The target was a YdhG-like domain-containing protein from Pseudomonadota, possibly a single domain of it. The site was mostly helical, with an adjoining loop, and the binder was an antibody Fv.

Target: MNEQLEKLLEDIGFMSPSLLEIVQGVRQTVKATAAVSLLDISETVKYGGILFSAKSAFGGVFAYKQHVSLEFSLGANFSDPHKVLEGSGKFRRHIKLTSTDDIAAKHVAEYITQALHQADK

Starting design: VH: QVQLVQSGAEVKKPGASVKVSCKASGYTFLFYAMNWVRQAPRQGLEWMGMIYPYDDYTRYAQKFKDRVTMTRDTSTSTVYMELSSLRSEDTAVYYCARFGGLNPYHVYLDYWGQGTLVTVSS VL: DIVMTQTPLSLSVTPGQPASISCRSSESVSDDDDIDYLYWYLHKPGQPPQLLIYLASNLFSGVPDRFSGSGSGTDFTLKISRVEAEDVGVYYCMQLSHKQITFGGGTKVEIK

All structures were computed, so every binding effect is a prediction rather than a measurement. Numbering runs sequentially along each chain.

At the start, heavy-chain Trp47, Met50, Arg59 and Phe99 gathered around target loop residue Leu38. Heavy-chain Tyr52, Asp55 and Tyr57 met target His117 on a helix, while light-chain Asp33 paired with target Arg27 and Lys31.

## Light-chain D33M

The short version for light-chain D33M: likely no change in binding, so the start remained the incumbent. Methionine gave up the salt bridges to target Arg27 and Lys31 but lay against both, plus Gln24 and Gln28, and removed a negative charge near Glu43. Light-chain Asp32 took over the bridges, which may have cushioned the loss.

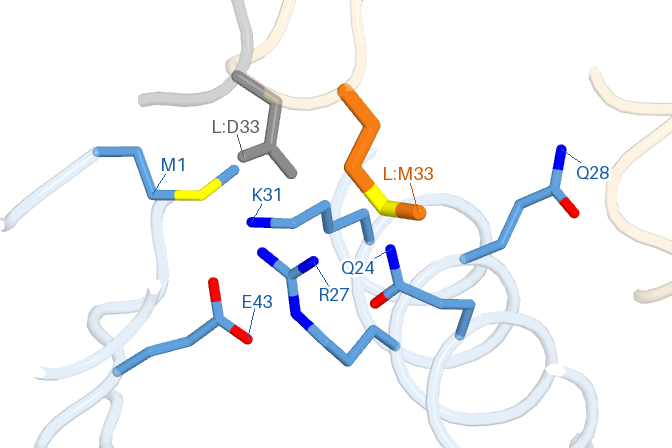
Light-chain D33M, with the old side chain gray, the new one orange and target residues, including Arg27, Lys31 and Glu43, blue. Each close-up shows one of several predicted models, with close polar atoms joined by dashes; the description keeps to bonds found in a majority of the models.

## Heavy-chain V107I, light-chain Q100L

The predicted effect of V107I/Q100L was neutral, and neither edit was kept. Heavy-chain Val107 had touched target Ala32, Ala35 and Val36, whereas the larger isoleucine met only Ala35. Light-chain Gln100 had merely grazed target Leu38, and leucine found no lasting partner.

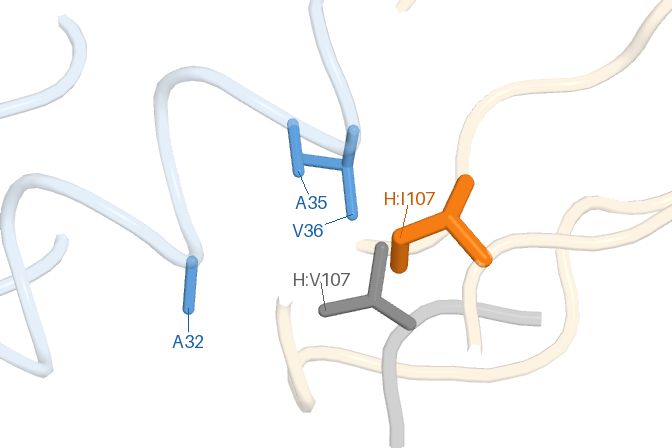
Heavy-chain V107I beside target Ala32, Ala35 and Val36.

## Heavy-chain F99W/L109I

With heavy-chain F99W/L109I, affinity was expected to increase, and this variant became the incumbent. Phenylalanine had rested on target Val36 and Leu38. Tryptophan kept the Val36 contact and hydrogen-bonded to that residue's backbone, which a phenyl ring cannot do. Heavy-chain position 109 made no steady contact before or after. Elsewhere, heavy-chain Arg59 gained a bond to the backbone of target Ser37. Tryptophan offered a plausible explanation, but the edits were not tested separately.

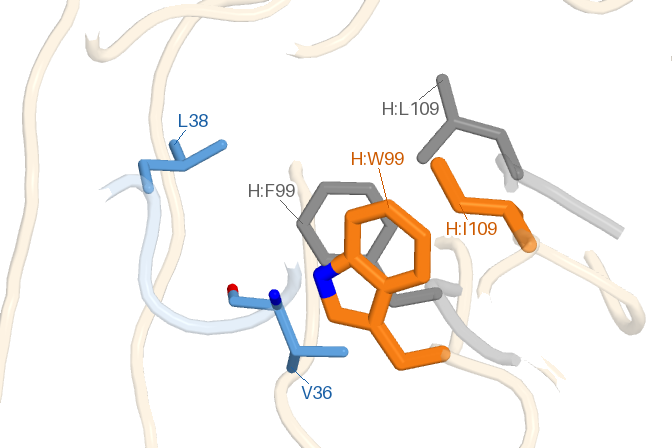
Heavy-chain F99W/L109I with target Val36 and Leu38.

## Heavy-chain Y105G

Y105G on the heavy chain put modelled binding above the incumbent's and was carried forward. Tyrosine's packing and hydrogen bond with target Gln28 disappeared, while neighbouring heavy-chain Pro104 gained contact with target Ala32. The contacts alone did not explain the improvement; glycine may have let the CDR-H3 loop settle more comfortably.

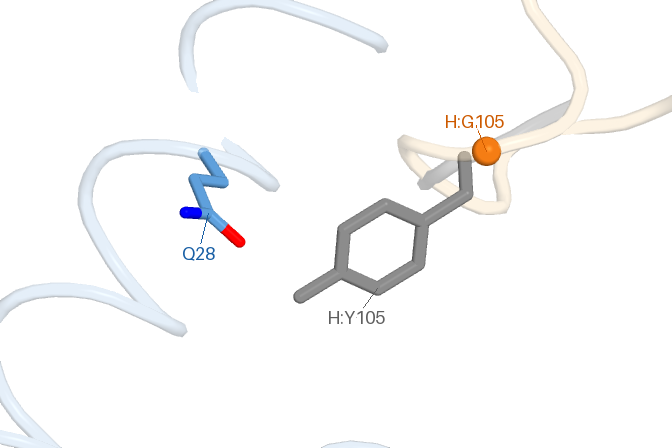
Heavy-chain Y105G beside target Gln28.

## Heavy-chain Y57A/V107T

In short, heavy-chain Y57A/V107T was predicted to bind worse, and it was dropped. Tyr57 had lain against target His117 and Asp120 and hydrogen-bonded to the latter, whereas alanine scarcely reached His117. Threonine preserved valine's contact with target Ala32. Losing the ring and its hydroxyl was a plausible cost, though added polarity at heavy-chain position 107 could also have mattered.

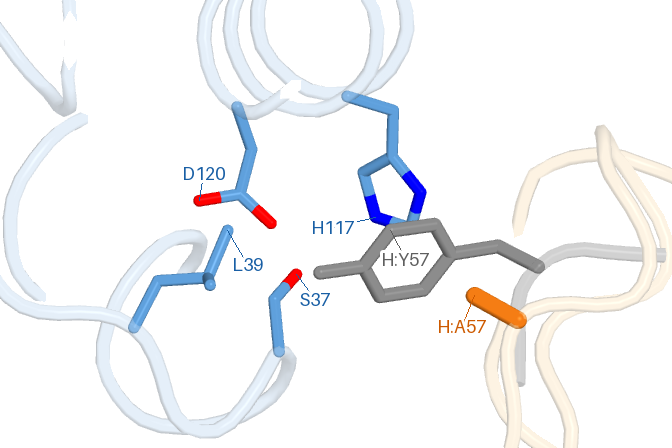
Heavy-chain Y57A with target Ser37, Leu39, His117 and Asp120.

## Heavy-chain W99L/P104E

The computed effect of heavy-chain W99L/P104E was strongly unfavorable, so the incumbent stood. Leucine still met target Val36, but glutamate kept none of proline's contacts with target Gln28, Thr29 and Ala32. Heavy-chain Arg59 also lost its bonds to the backbone of target Ser37 and Leu38. Shrinking the aromatic residue, replacing a rigid proline with a flexible acid, or both may have unsettled the interface.

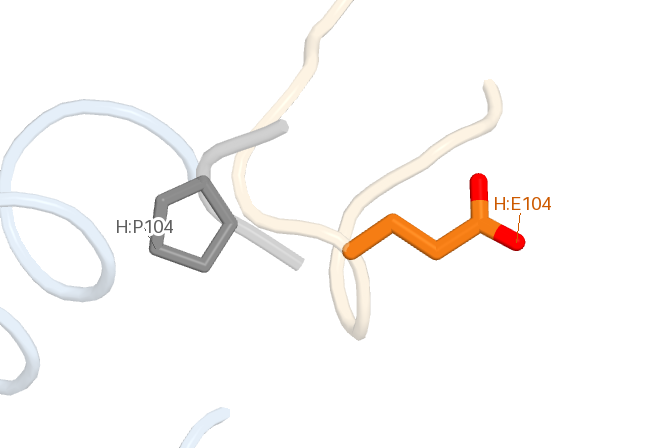
Heavy-chain P104E, with the old binder laid onto the new pose and no target residue near enough to draw.

## Light-chain K99L

With light-chain K99L, affinity was expected to decrease, and lysine was retained. It had rested against target Asp40, whereas leucine only brushed Leu38. A long, positively charged side chain probably suited that acidic spot better, even without a modelled salt bridge.

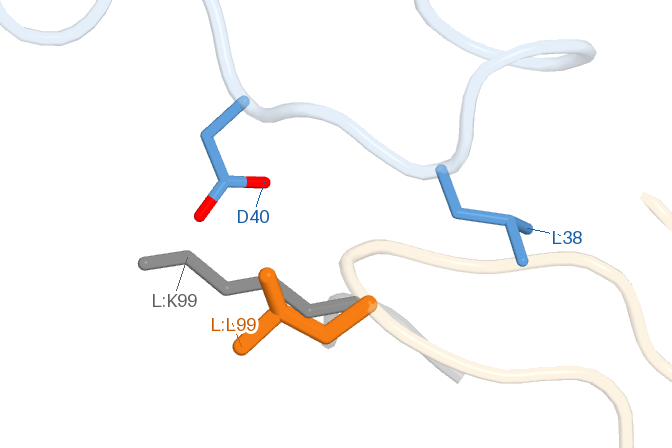
Light-chain K99L beside target Leu38 and Asp40.

## Light-chain L96K

L96K on the light chain put predicted binding below the incumbent's and was set aside. Lysine kept leucine's contact with target Ala35 and added Leu38, but placing a charge against these nonpolar residues probably carried a desolvation cost. Light-chain Asp31 also lost its salt bridge to target Lys31, and light-chain Lys99 left target Asp40.

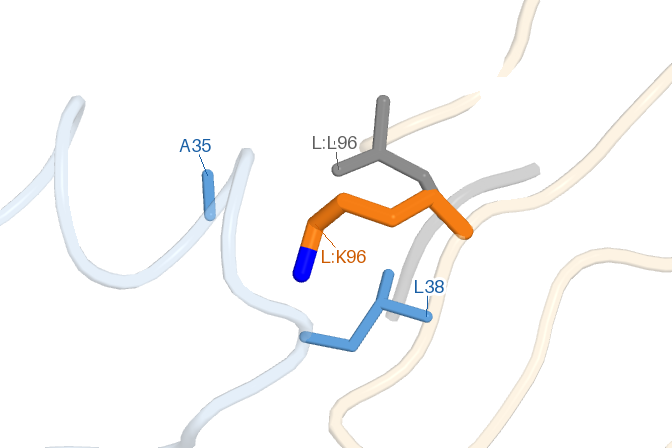
Light-chain L96K beside target Ala35 and Leu38.

## Heavy-chain M50E

The verdict on heavy-chain M50E was weaker predicted binding, so methionine stayed. It had only skimmed target Val36 and Leu38, while glutamate sat against Leu38, probably a poor setting for a carboxylate. Heavy-chain Arg59 lost its bond to the target Ser37 backbone, and light-chain Asp31 its bridge to target Lys31.

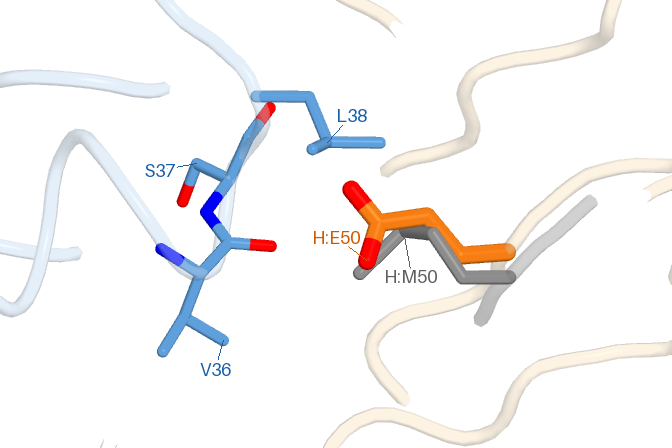
Heavy-chain M50E with target Val36, Ser37 and Leu38.

## Heavy-chain Y54N, light-chain D33Y

The modelled effect of Y54N/D33Y was essentially null, leaving the incumbent in place. Heavy-chain Asn54 lost tyrosine's contact with target Gln114. Light-chain Tyr33 exchanged the salt bridges to target Arg27 and Lys31 for packing against Lys31 and a hydrogen bond to Glu43. The edits may have offset each other, or each may have mattered little.

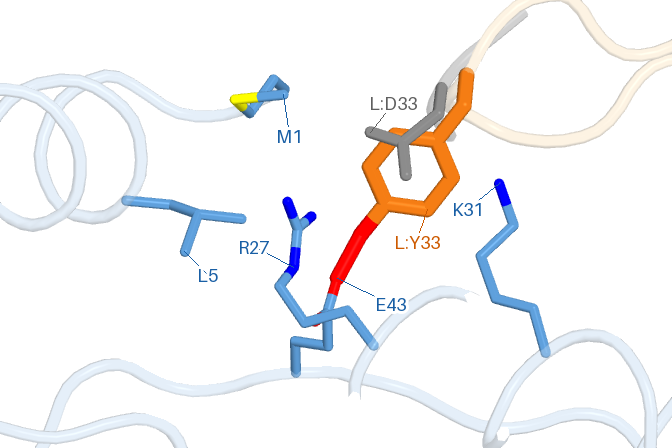
Light-chain D33Y with target residues including Arg27, Lys31 and Glu43.

## Heavy-chain R59M/G101L

With heavy-chain R59M/G101L, affinity was expected to stay put, and the pair was not adopted. Methionine remained against target Leu38 but could not make arginine's hydrogen bonds to the loop backbone. Leucine reached target Ala32, Thr33 and Val36, where glycine had hardly met Val36. The pose shifted, and heavy-chain Tyr57 lost target Asp120, so gains and losses may have cancelled.

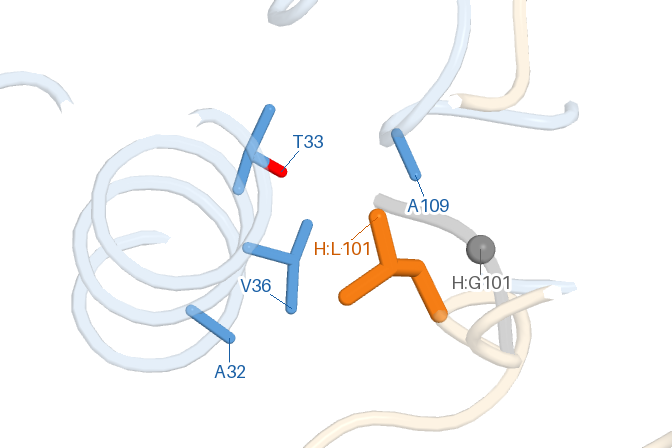
Heavy-chain G101L with target Ala32, Thr33, Val36 and Ala109, the old binder laid onto the new pose.

## Heavy-chain Y54F/N103D

Y54F/N103D on the heavy chain raised computed binding and gave a new incumbent. Phenylalanine kept tyrosine's contact with target Gln114. Aspartate, like asparagine, only grazed target Ala32, and now also Ala109. Heavy-chain Leu102 and Val107 gained contacts with target Glu110 and Val36, respectively. CDR-H3 may have seated better, but the edited residues' own contacts explained little, and neither could be credited alone.

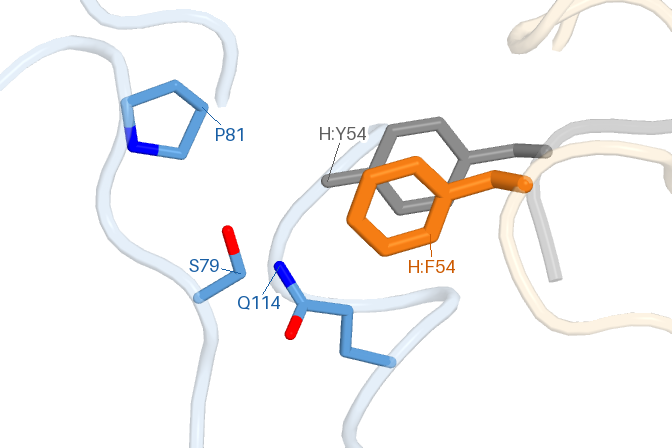
Heavy-chain Y54F with target Ser79, Pro81 and Gln114.

## Light-chain L96N

The short version for light-chain L96N: far worse predicted binding, so leucine stayed. In this incumbent it lay against both target Ala35 and Leu38. Asparagine replaced that packing with a hydrogen bond to the Ala35 backbone. Together with L96K, this suggested that the position needed a nonpolar side chain, for which a polar bond was a poor substitute.

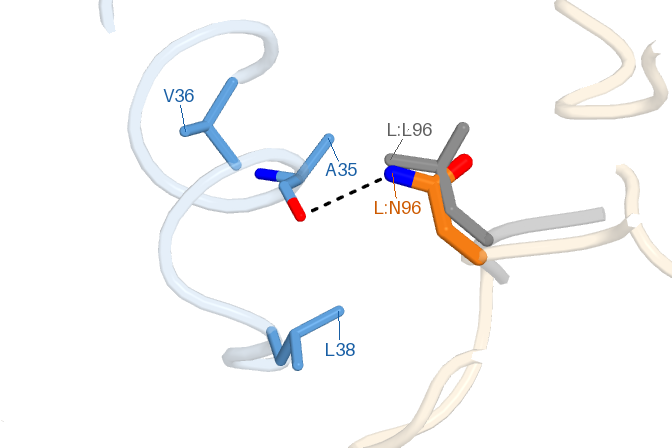
Light-chain L96N beside target Ala35, Val36 and Leu38.

## Heavy-chain Y57S, light-chain D32Y

The predicted effect of Y57S/D32Y was sharply unfavorable, and the variant was discarded. Heavy-chain Ser57 lost tyrosine's hold on target Asp120 and barely reached His117. Light-chain Asp32 had only brushed target Met1 and Lys31, while its replacement met Lys31, Ile41 and Glu43 and hydrogen-bonded to Glu43. Both variants lacking heavy-chain Tyr57 thus fared worse, which pointed to its importance, although each carried a second edit.

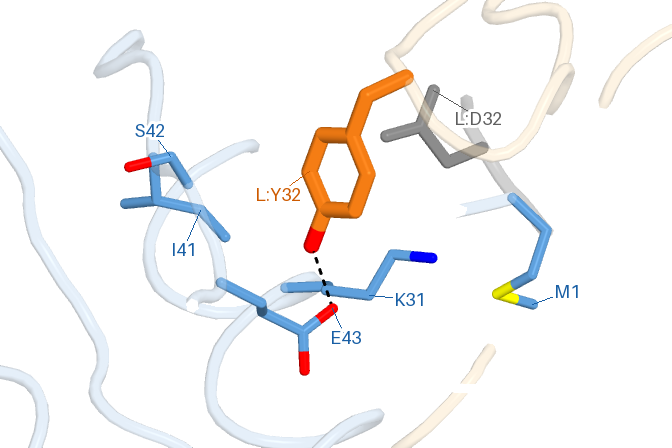
Light-chain D32Y with target residues including Lys31, Ile41 and Glu43.

## The final design and the target's preferences

The best design carried heavy-chain Y54F/F99W/N103D/Y105G/L109I and an unchanged light chain. It was predicted to bind far better than the start, with a confidently modelled interface.

Final design: VH: QVQLVQSGAEVKKPGASVKVSCKASGYTFLFYAMNWVRQAPRQGLEWMGMIYPFDDYTRYAQKFKDRVTMTRDTSTSTVYMELSSLRSEDTAVYYCARWGGLDPGHVYIDYWGQGTLVTVSS VL: DIVMTQTPLSLSVTPGQPASISCRSSESVSDDDDIDYLYWYLHKPGQPPQLLIYLASNLFSGVPDRFSGSGSGTDFTLKISRVEAEDVGVYYCMQLSHKQITFGGGTKVEIK

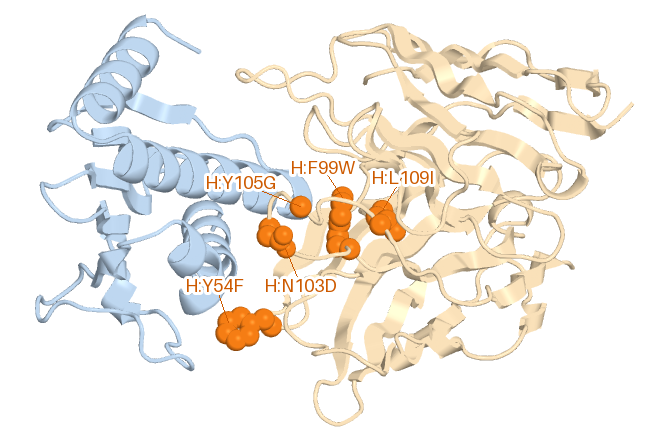
The final complex, with the target pale blue, the binder pale orange and side chains that differ from the start as orange spheres.

The predictions favored nonpolar cover for target Ala32, Ala35, Val36 and Leu38, supplied by heavy-chain Trp47, Trp99, Leu102, Pro104 and Val107 and light-chain Tyr37 and Leu96. The evidence was clearest for light-chain Leu96. Heavy-chain Trp99 kept its packing in the final model, though not its hydrogen bond.

Around that patch, single edits supported glycine at heavy-chain position 105 and lysine at light-chain position 99, facing target Asp40. Paired edits suggested keeping heavy-chain Tyr57 against target His117 and Asp120. The salt bridges of light-chain Asp33 appeared replaceable, as did the hydrogen bonds of heavy-chain Arg59 when G101L accompanied their loss.

The predictions argued against charged or polar residues at light-chain position 96, an acid at heavy-chain position 50, small residues at heavy-chain position 57, and replacing heavy-chain Trp99 and Pro104 together. Added contacts did not reliably improve predicted binding, particularly when they brought polar groups onto the nonpolar patch.